One lysine stands out at this site: it puts a positive charge on a patch that is otherwise largely hydrophobic and aromatic. The patch belongs to a lipocalin-like domain-containing protein from Cytophagales, and the chain modelled here may be only one domain of it. The binder is a nanobody of 120 residues. Both chains are numbered sequentially from the first residue shown, so the binder numbers do not follow an antibody scheme.

Target sequence: MKNIILAIFFLSLFFSCRPEFEDIRQPESRSAGLSGTWTLSSVFQVDEKAVSKGYPDFVQRIELTEKAGFNDYQLVLNQNSDGRPTSFEEVNSDAPEIIGITSGTWTLDDPDYPQELTFTNEAGKSFTMKISTYLGLAEGELNLSFSRIVDDEPIVTYEYKFVK

Starting binder: QVQLQESGGGLVQPGGSLRLSCAASGSSRVFLLMGWYRQDPGKGRELVALINDDGNTFYAGSVKGRFTISRDNAKNTVYLEMSSLKPEDTAVYYCNALAYVGGGGTKQFWGQGTQVTVSS

The lysine is target Lys67. Around it lie Phe58, Val59, Leu64 and Ala68 from helices, Gln45, Ile62, Arg148 and Tyr158 from strands, and loop residues including Tyr55, Pro56, Phe70 and Gly100. In the starting binder, Asp53 in CDR2 forms a salt bridge with Lys67. Leu32 and Leu33 in CDR1 cover Ile62, Lys67 and Phe58, while CDR2 places Leu50 on Val59, and Asn52, Asn56 and Phe58 against the target's Phe58. In CDR3, Tyr100 meets Ala68 and Thr106 hydrogen-bonds to Gln45. All the structures here are computer models of the two chains together, and every outcome is predicted from them, not measured.

The first round makes a single edit in CDR2, Asn52Ala. Predicted binding is reduced, and the template stays as it is. Asn52 rests on the target's Phe58, and so does the smaller alanine. Leu33 even gains Ile62, and the backbone of Thr106 gains a hydrogen bond to Tyr158. The contacts therefore do not explain the loss.

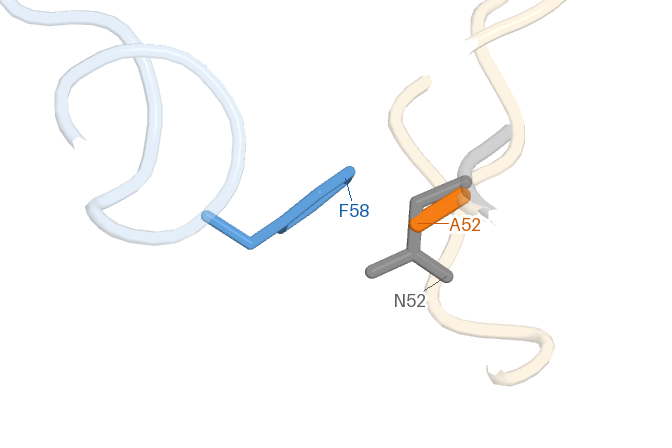
Close-up of Asn52Ala beside target Phe58, with the old side chain in gray, the new one in orange and the target in blue. Here and below, any dashes link polar atoms that lie close in one sampled model; the text counts only contacts that most of the models share.

The next round combines Leu50Phe and Asn52Tyr in CDR2 with Tyr100Ser in CDR3. The predicted effect is strongly negative, and the edits are dropped. In the template these residues cover Val59, Phe58 and Ala68 of the target, but the variant yields no reliable placement, so its own contacts cannot be read. Two side chains grow and one shrinks, which may upset the fit, though the round cannot say which edit matters most.

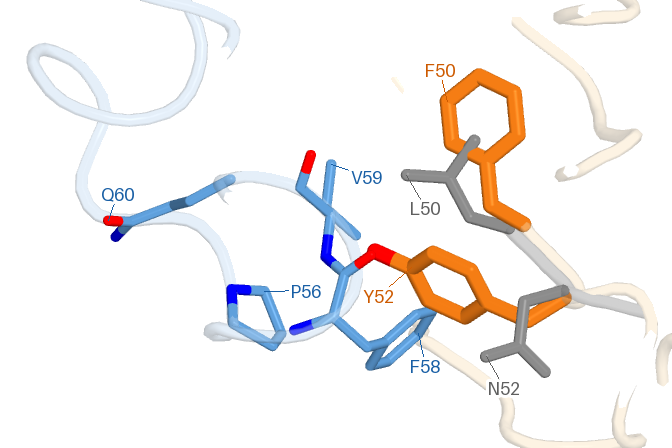
Leu50Phe and Asn52Tyr, with the variant laid onto the earlier design's pose, near target Pro56, Phe58, Val59 and Gln60.

Leu33Phe in CDR1 is then paired with Gly104Glu in CDR3. Predicted binding is unchanged, and the template is kept. Phe33 holds the target's Phe58 and adds Val59 and Ile62, while Glu104 comes only marginally near Arg148. The wider hydrophobic contact brings no visible gain, and since the edits come together, one could be masking the other.

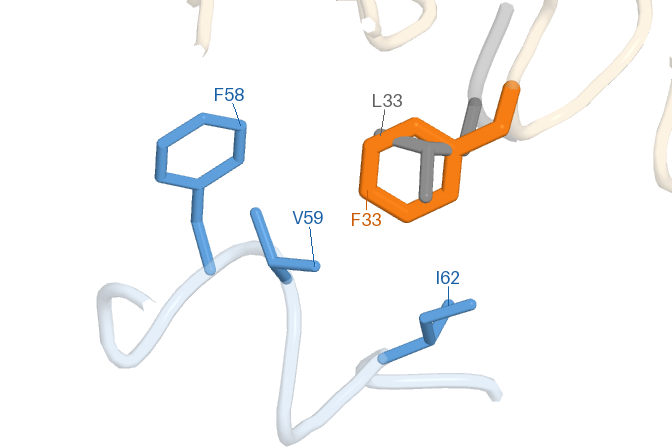
Close-up of Leu33Phe against target Phe58, Val59 and Ile62.

Phe58Met, in CDR2, is tried alone. The variant is superior by the score and becomes the template. Met58 touches the same target residues as the old phenylalanine: Tyr55, Pro56 and Phe58. Elsewhere, Leu32 gains Leu64, and Tyr100 gains Phe70 and Pro96. A plausible reason is that methionine, hydrophobic but more flexible than phenylalanine, adapts better to this aromatic surface.

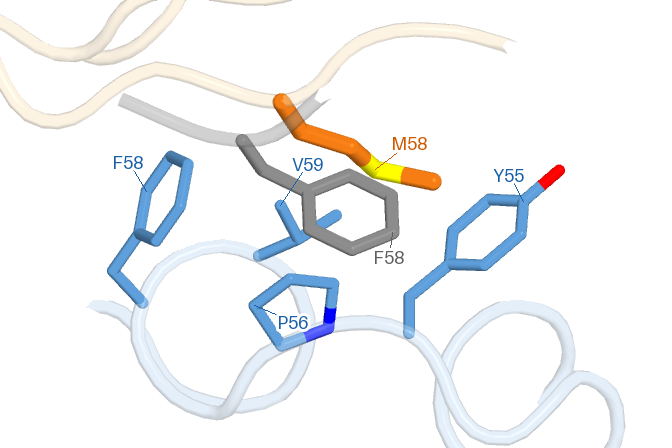
Close-up of Phe58Met against target Tyr55, Pro56, Phe58 and Val59.

Asp54Glu lengthens an acidic side chain in CDR2 next to the one that already pairs with Lys67. Predicted binding is unchanged, so the edit is not carried forward. Asp54 makes only slight contact with Lys67, whereas Glu54 forms a salt bridge with it. Perhaps the second acid adds little because Asp53 already answers the lysine's charge.

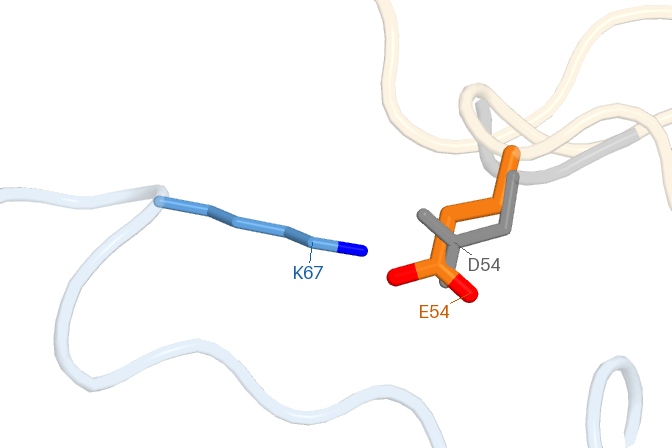
Close-up of Asp54Glu and target Lys67.

The same edit returns in Asp54Glu + Gly103Leu + Thr106Ser, the last two in CDR3. This combination is superior by the score, and all three edits enter the template. Glu54 again pairs with Lys67. Leu103 reaches Gly100 of the target, where glycine had only a faint contact with Glu97. Ser106 keeps the hydrogen bond to Gln45 and the backbone bond to Tyr158, but gives up Thr106's contact with Leu64 and its side-chain bond to Tyr158. Tyr100 gains Tyr158. Asp54Glu had no effect alone, so the gain probably involves the CDR3 edits, with Leu103's added hydrophobic surface a possible contributor.

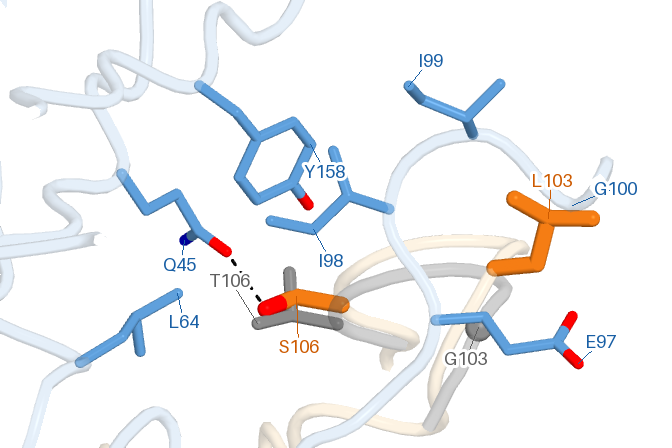
Close-up of Gly103Leu and Thr106Ser near target Gln45, Leu64, Glu97, Ile98, Ile99, Gly100 and Tyr158.

Another triple edit, Leu32Trp + Leu33Phe + Asn52Ser, changes two CDR1 residues and one in CDR2. It is far inferior by the score, and the template stands. All three positions keep their partners: Ile62, Leu64 and Lys67 for residue 32, Phe58 and Ile62 for residue 33, and Phe58 for residue 52. What disappears lies nearby, as framework Leu47 leaves Tyr55 and Met58 leaves the target's Phe58. The bulkier aromatics may push these neighbours away, but the edits are not separated here.

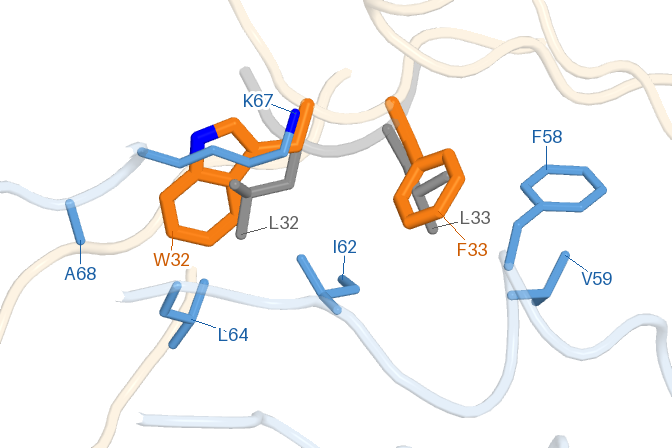
Close-up of Leu32Trp and Leu33Phe near target Phe58, Val59, Ile62, Leu64, Lys67 and Ala68.

Met58Ala + Ser106Thr follows, pairing a CDR2 edit with the reversal of a CDR3 one. Predicted binding is reduced, and neither edit is kept. Ala58 still meets Pro56 and Phe58 but loses Tyr55. Thr106 recovers Leu64 and the side-chain bond to Tyr158, while Tyr100 loses Tyr158. Alanine's smaller hydrophobic surface is a likely part of the cost, though the threonine may share in it.

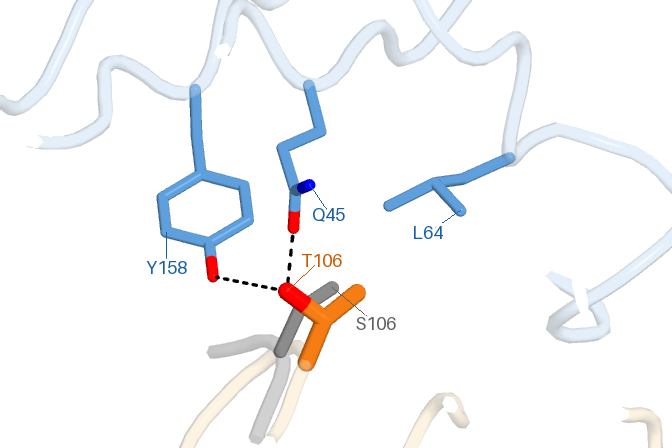
Close-up of Ser106Thr near target Gln45, Leu64 and Tyr158.

In CDR1, Leu32Phe is tested alone. The result is inferior by the score, and leucine remains in the template. Both side chains touch Ile62, Leu64 and Lys67, so the contact list does not account for the drop. One possibility is that the flat aromatic ring fits this pocket of contacts less well than leucine's compact, branched chain.

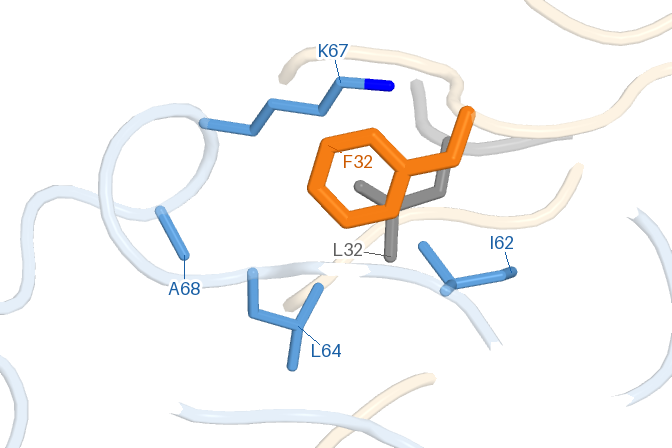
Close-up of Leu32Phe near target Ile62, Leu64, Lys67 and Ala68.

Thr57Ala in CDR2 now joins Gly104Glu in CDR3. The predicted effect is positive, and the pair is built into the template. Residue 57 has only a slight contact with the target's Phe58 before and after. Residue 104 goes from no steady contact to a backbone hydrogen bond to Arg148. Glutamate's negative charge may also suit the nearby arginine, although the model shows no salt bridge, and the share of each edit is unknown.

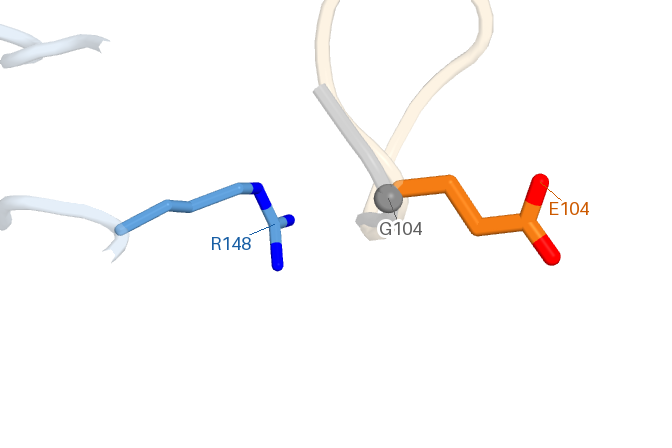
Close-up of Gly104Glu near target Arg148.

Gly105Leu places a hydrophobic side chain in CDR3. It is inferior by the score and is set aside. Like the glycine, Leu105 only grazes Arg148 and Tyr158. Ser106 gains a side-chain hydrogen bond to Tyr158, but Leu103 loses Gly100. The larger residue probably disturbs its neighbour without earning a firm contact of its own.

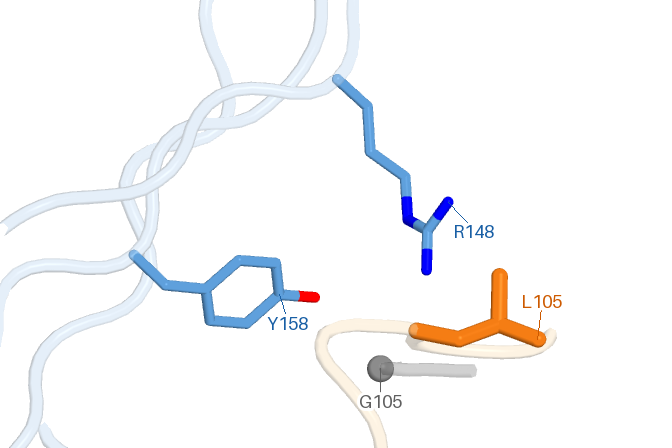
Close-up of Gly105Leu near target Arg148 and Tyr158.

With Leu98Gln, also in CDR3, a hydrophobic residue turns polar. Predicted binding is unchanged, and the template keeps leucine. Leu98 lies only loosely against Gln45 and Ile62, while Gln98 hydrogen-bonds to Gln45. At the same time, Val30 loses its contact with Lys67. The new polar contact may simply offset what is lost.

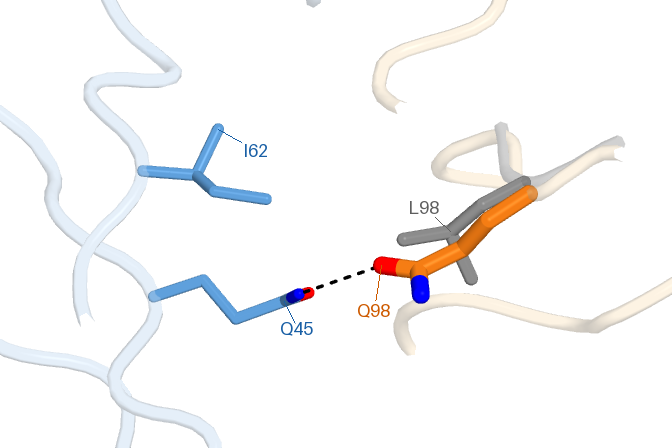
Close-up of Leu98Gln near target Gln45 and Ile62.

Val30Thr, in CDR1, tests that neighbour directly. Here too the score stays level, and valine is retained. Val30 lies against Lys67, and Thr30 has no steady contact with the target. This contact appears to contribute little, perhaps because Leu32 and Asp53 already engage the same lysine.

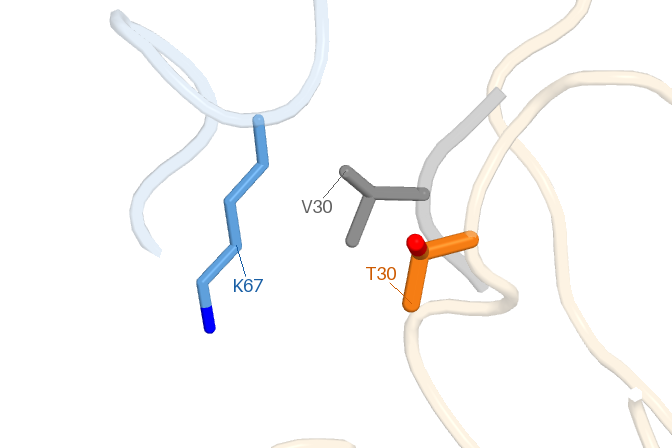
Close-up of Val30Thr and target Lys67.

A positive charge enters CDR3 with Ser106Lys. Predicted binding is reduced, and serine stays. Lys106 forms a salt bridge with target Asp47, touches Gln45 and Val156, and keeps the backbone bond to Tyr158. It gives up serine's hydrogen bond to Gln45, and Val30 again leaves Lys67. The new salt bridge evidently does not pay for the change; the long, charged side chain may be costly to settle here.

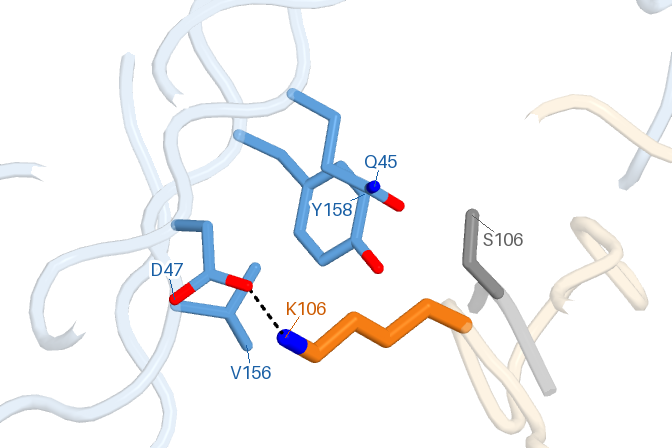
Close-up of Ser106Lys near target Gln45, Asp47, Val156 and Tyr158.

Leu50Phe reappears, this time with Gly105Asp. The pair is far inferior by the score, and the template is untouched. Leu50 lies on Val59 and Gly105 barely meets Arg148 and Tyr158, but the variant again has no dependable pose. Phenylalanine may be too large for position 50, an inference that remains open because both rounds containing it carry other edits.

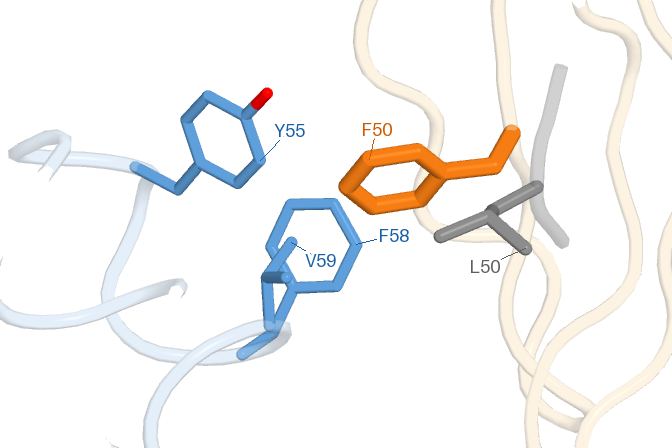
Close-up of Leu50Phe near target Tyr55, Phe58 and Val59.

Ala57Met + Gly102Thr + Glu104Tyr spans CDR2 and CDR3. Predicted binding is reduced, and none of the three is adopted. Met57 makes the same slight contact with the target's Phe58 as alanine does, and Thr102 loses a faint one with Glu97. Tyr104 preserves the backbone bond to Arg148. However, Met58 loses Val59, and Leu103 loses Ile98 and Gly100. The added bulk may disturb these neighbours, with no way to tell which edit is responsible.

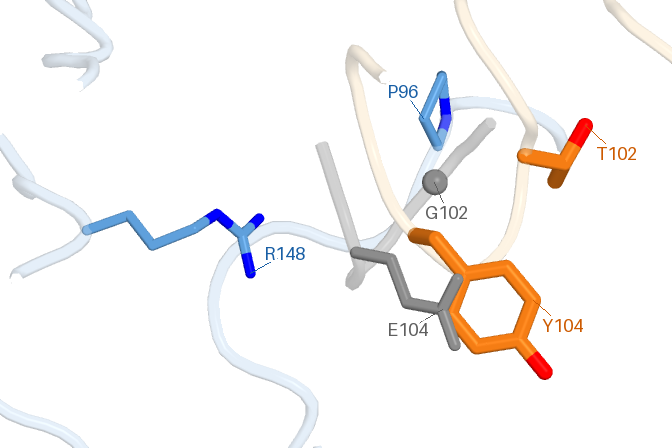
Close-up of Gly102Thr and Glu104Tyr near target Pro96 and Arg148.

Asp53Glu + Leu103Asn + Gly105Met touches both the lysine and the CDR3 contacts. The combination is inferior by the score, and the template is unchanged. Glu53 keeps the salt bridge with Lys67 but not aspartate's closer packing. Asn103 exchanges Leu103's contacts with Glu97, Ile98 and Gly100, and its backbone bond to Arg148, for a backbone-to-backbone bond with Glu97. Met105 gains Phe146. Loss of leucine's hydrophobic surface is a reasonable suspect, but not an isolated one.

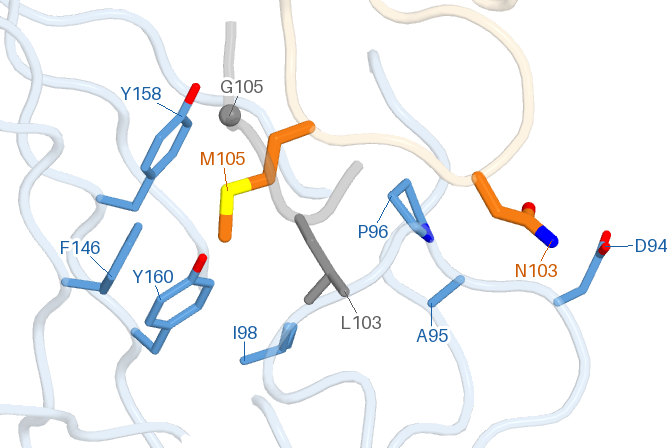
Leu103Asn and Gly105Met, with the old binder laid onto the new pose, near target Asp94, Ala95, Pro96, Ile98, Phe146, Tyr158 and Tyr160.

The best design overall is therefore the template formed by Thr57Ala + Gly104Glu. It differs from the starting binder by Asp54Glu, Thr57Ala, Phe58Met, Gly103Leu, Gly104Glu and Thr106Ser. It is far superior to the start by the score, and its interface is modelled with confidence.

Final binder: QVQLQESGGGLVQPGGSLRLSCAASGSSRVFLLMGWYRQDPGKGRELVALINDEGNAMYAGSVKGRFTISRDNAKNTVYLEMSSLKPEDTAVYYCNALAYVGLEGSKQFWGQGTQVTVSS

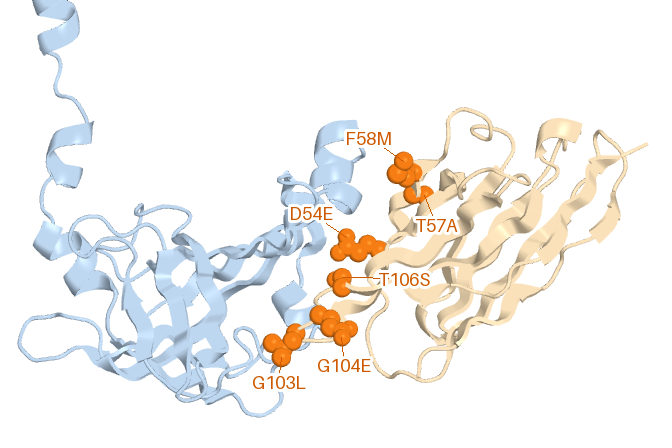
The whole final complex, with the target in pale blue, the binder in pale orange and the side chains that differ from the start as orange spheres.

For this target, the predictions favor a hydrophobic core with a few well-placed polar contacts. Position 58 has the clearest lesson: methionine outperforms phenylalanine against Tyr55, Pro56 and Phe58, and alanine does poorly, though only alongside another edit. Position 32 favors leucine over phenylalanine, and tryptophan fares badly within a triple edit. Leucine at 50 is best left on Val59, since both combinations with phenylalanine there fail to give a reliable pose. At 52, asparagine is preferred to alanine, and tyrosine and serine appear only in losing combinations. Phenylalanine at 33 remains unresolved.

Lys67 calls for an acid, which Asp53 supplies. Lengthening the acid at 54 has no effect alone, and Glu54 has no listed contact in the final model. In CDR3, leucine at 103 and glutamate at 104 both arrive in improved combinations, facing the loop around Gly100 and Arg148. Tyr100 spans Leu64, Ala68, Phe70, Pro96 and Tyr158, but its value is not tested alone. A small polar residue suits 106, next to Gln45, where lysine is unfavorable. Glycine is the safer choice at 105: leucine reduces predicted binding alone, and aspartate and methionine occur only in losing sets. Positions 30 and 98 tolerate a polar swap without gain. Above all, the predictions advise against judging an edit by its new contacts alone, because several variants keep or add contacts and still score worse.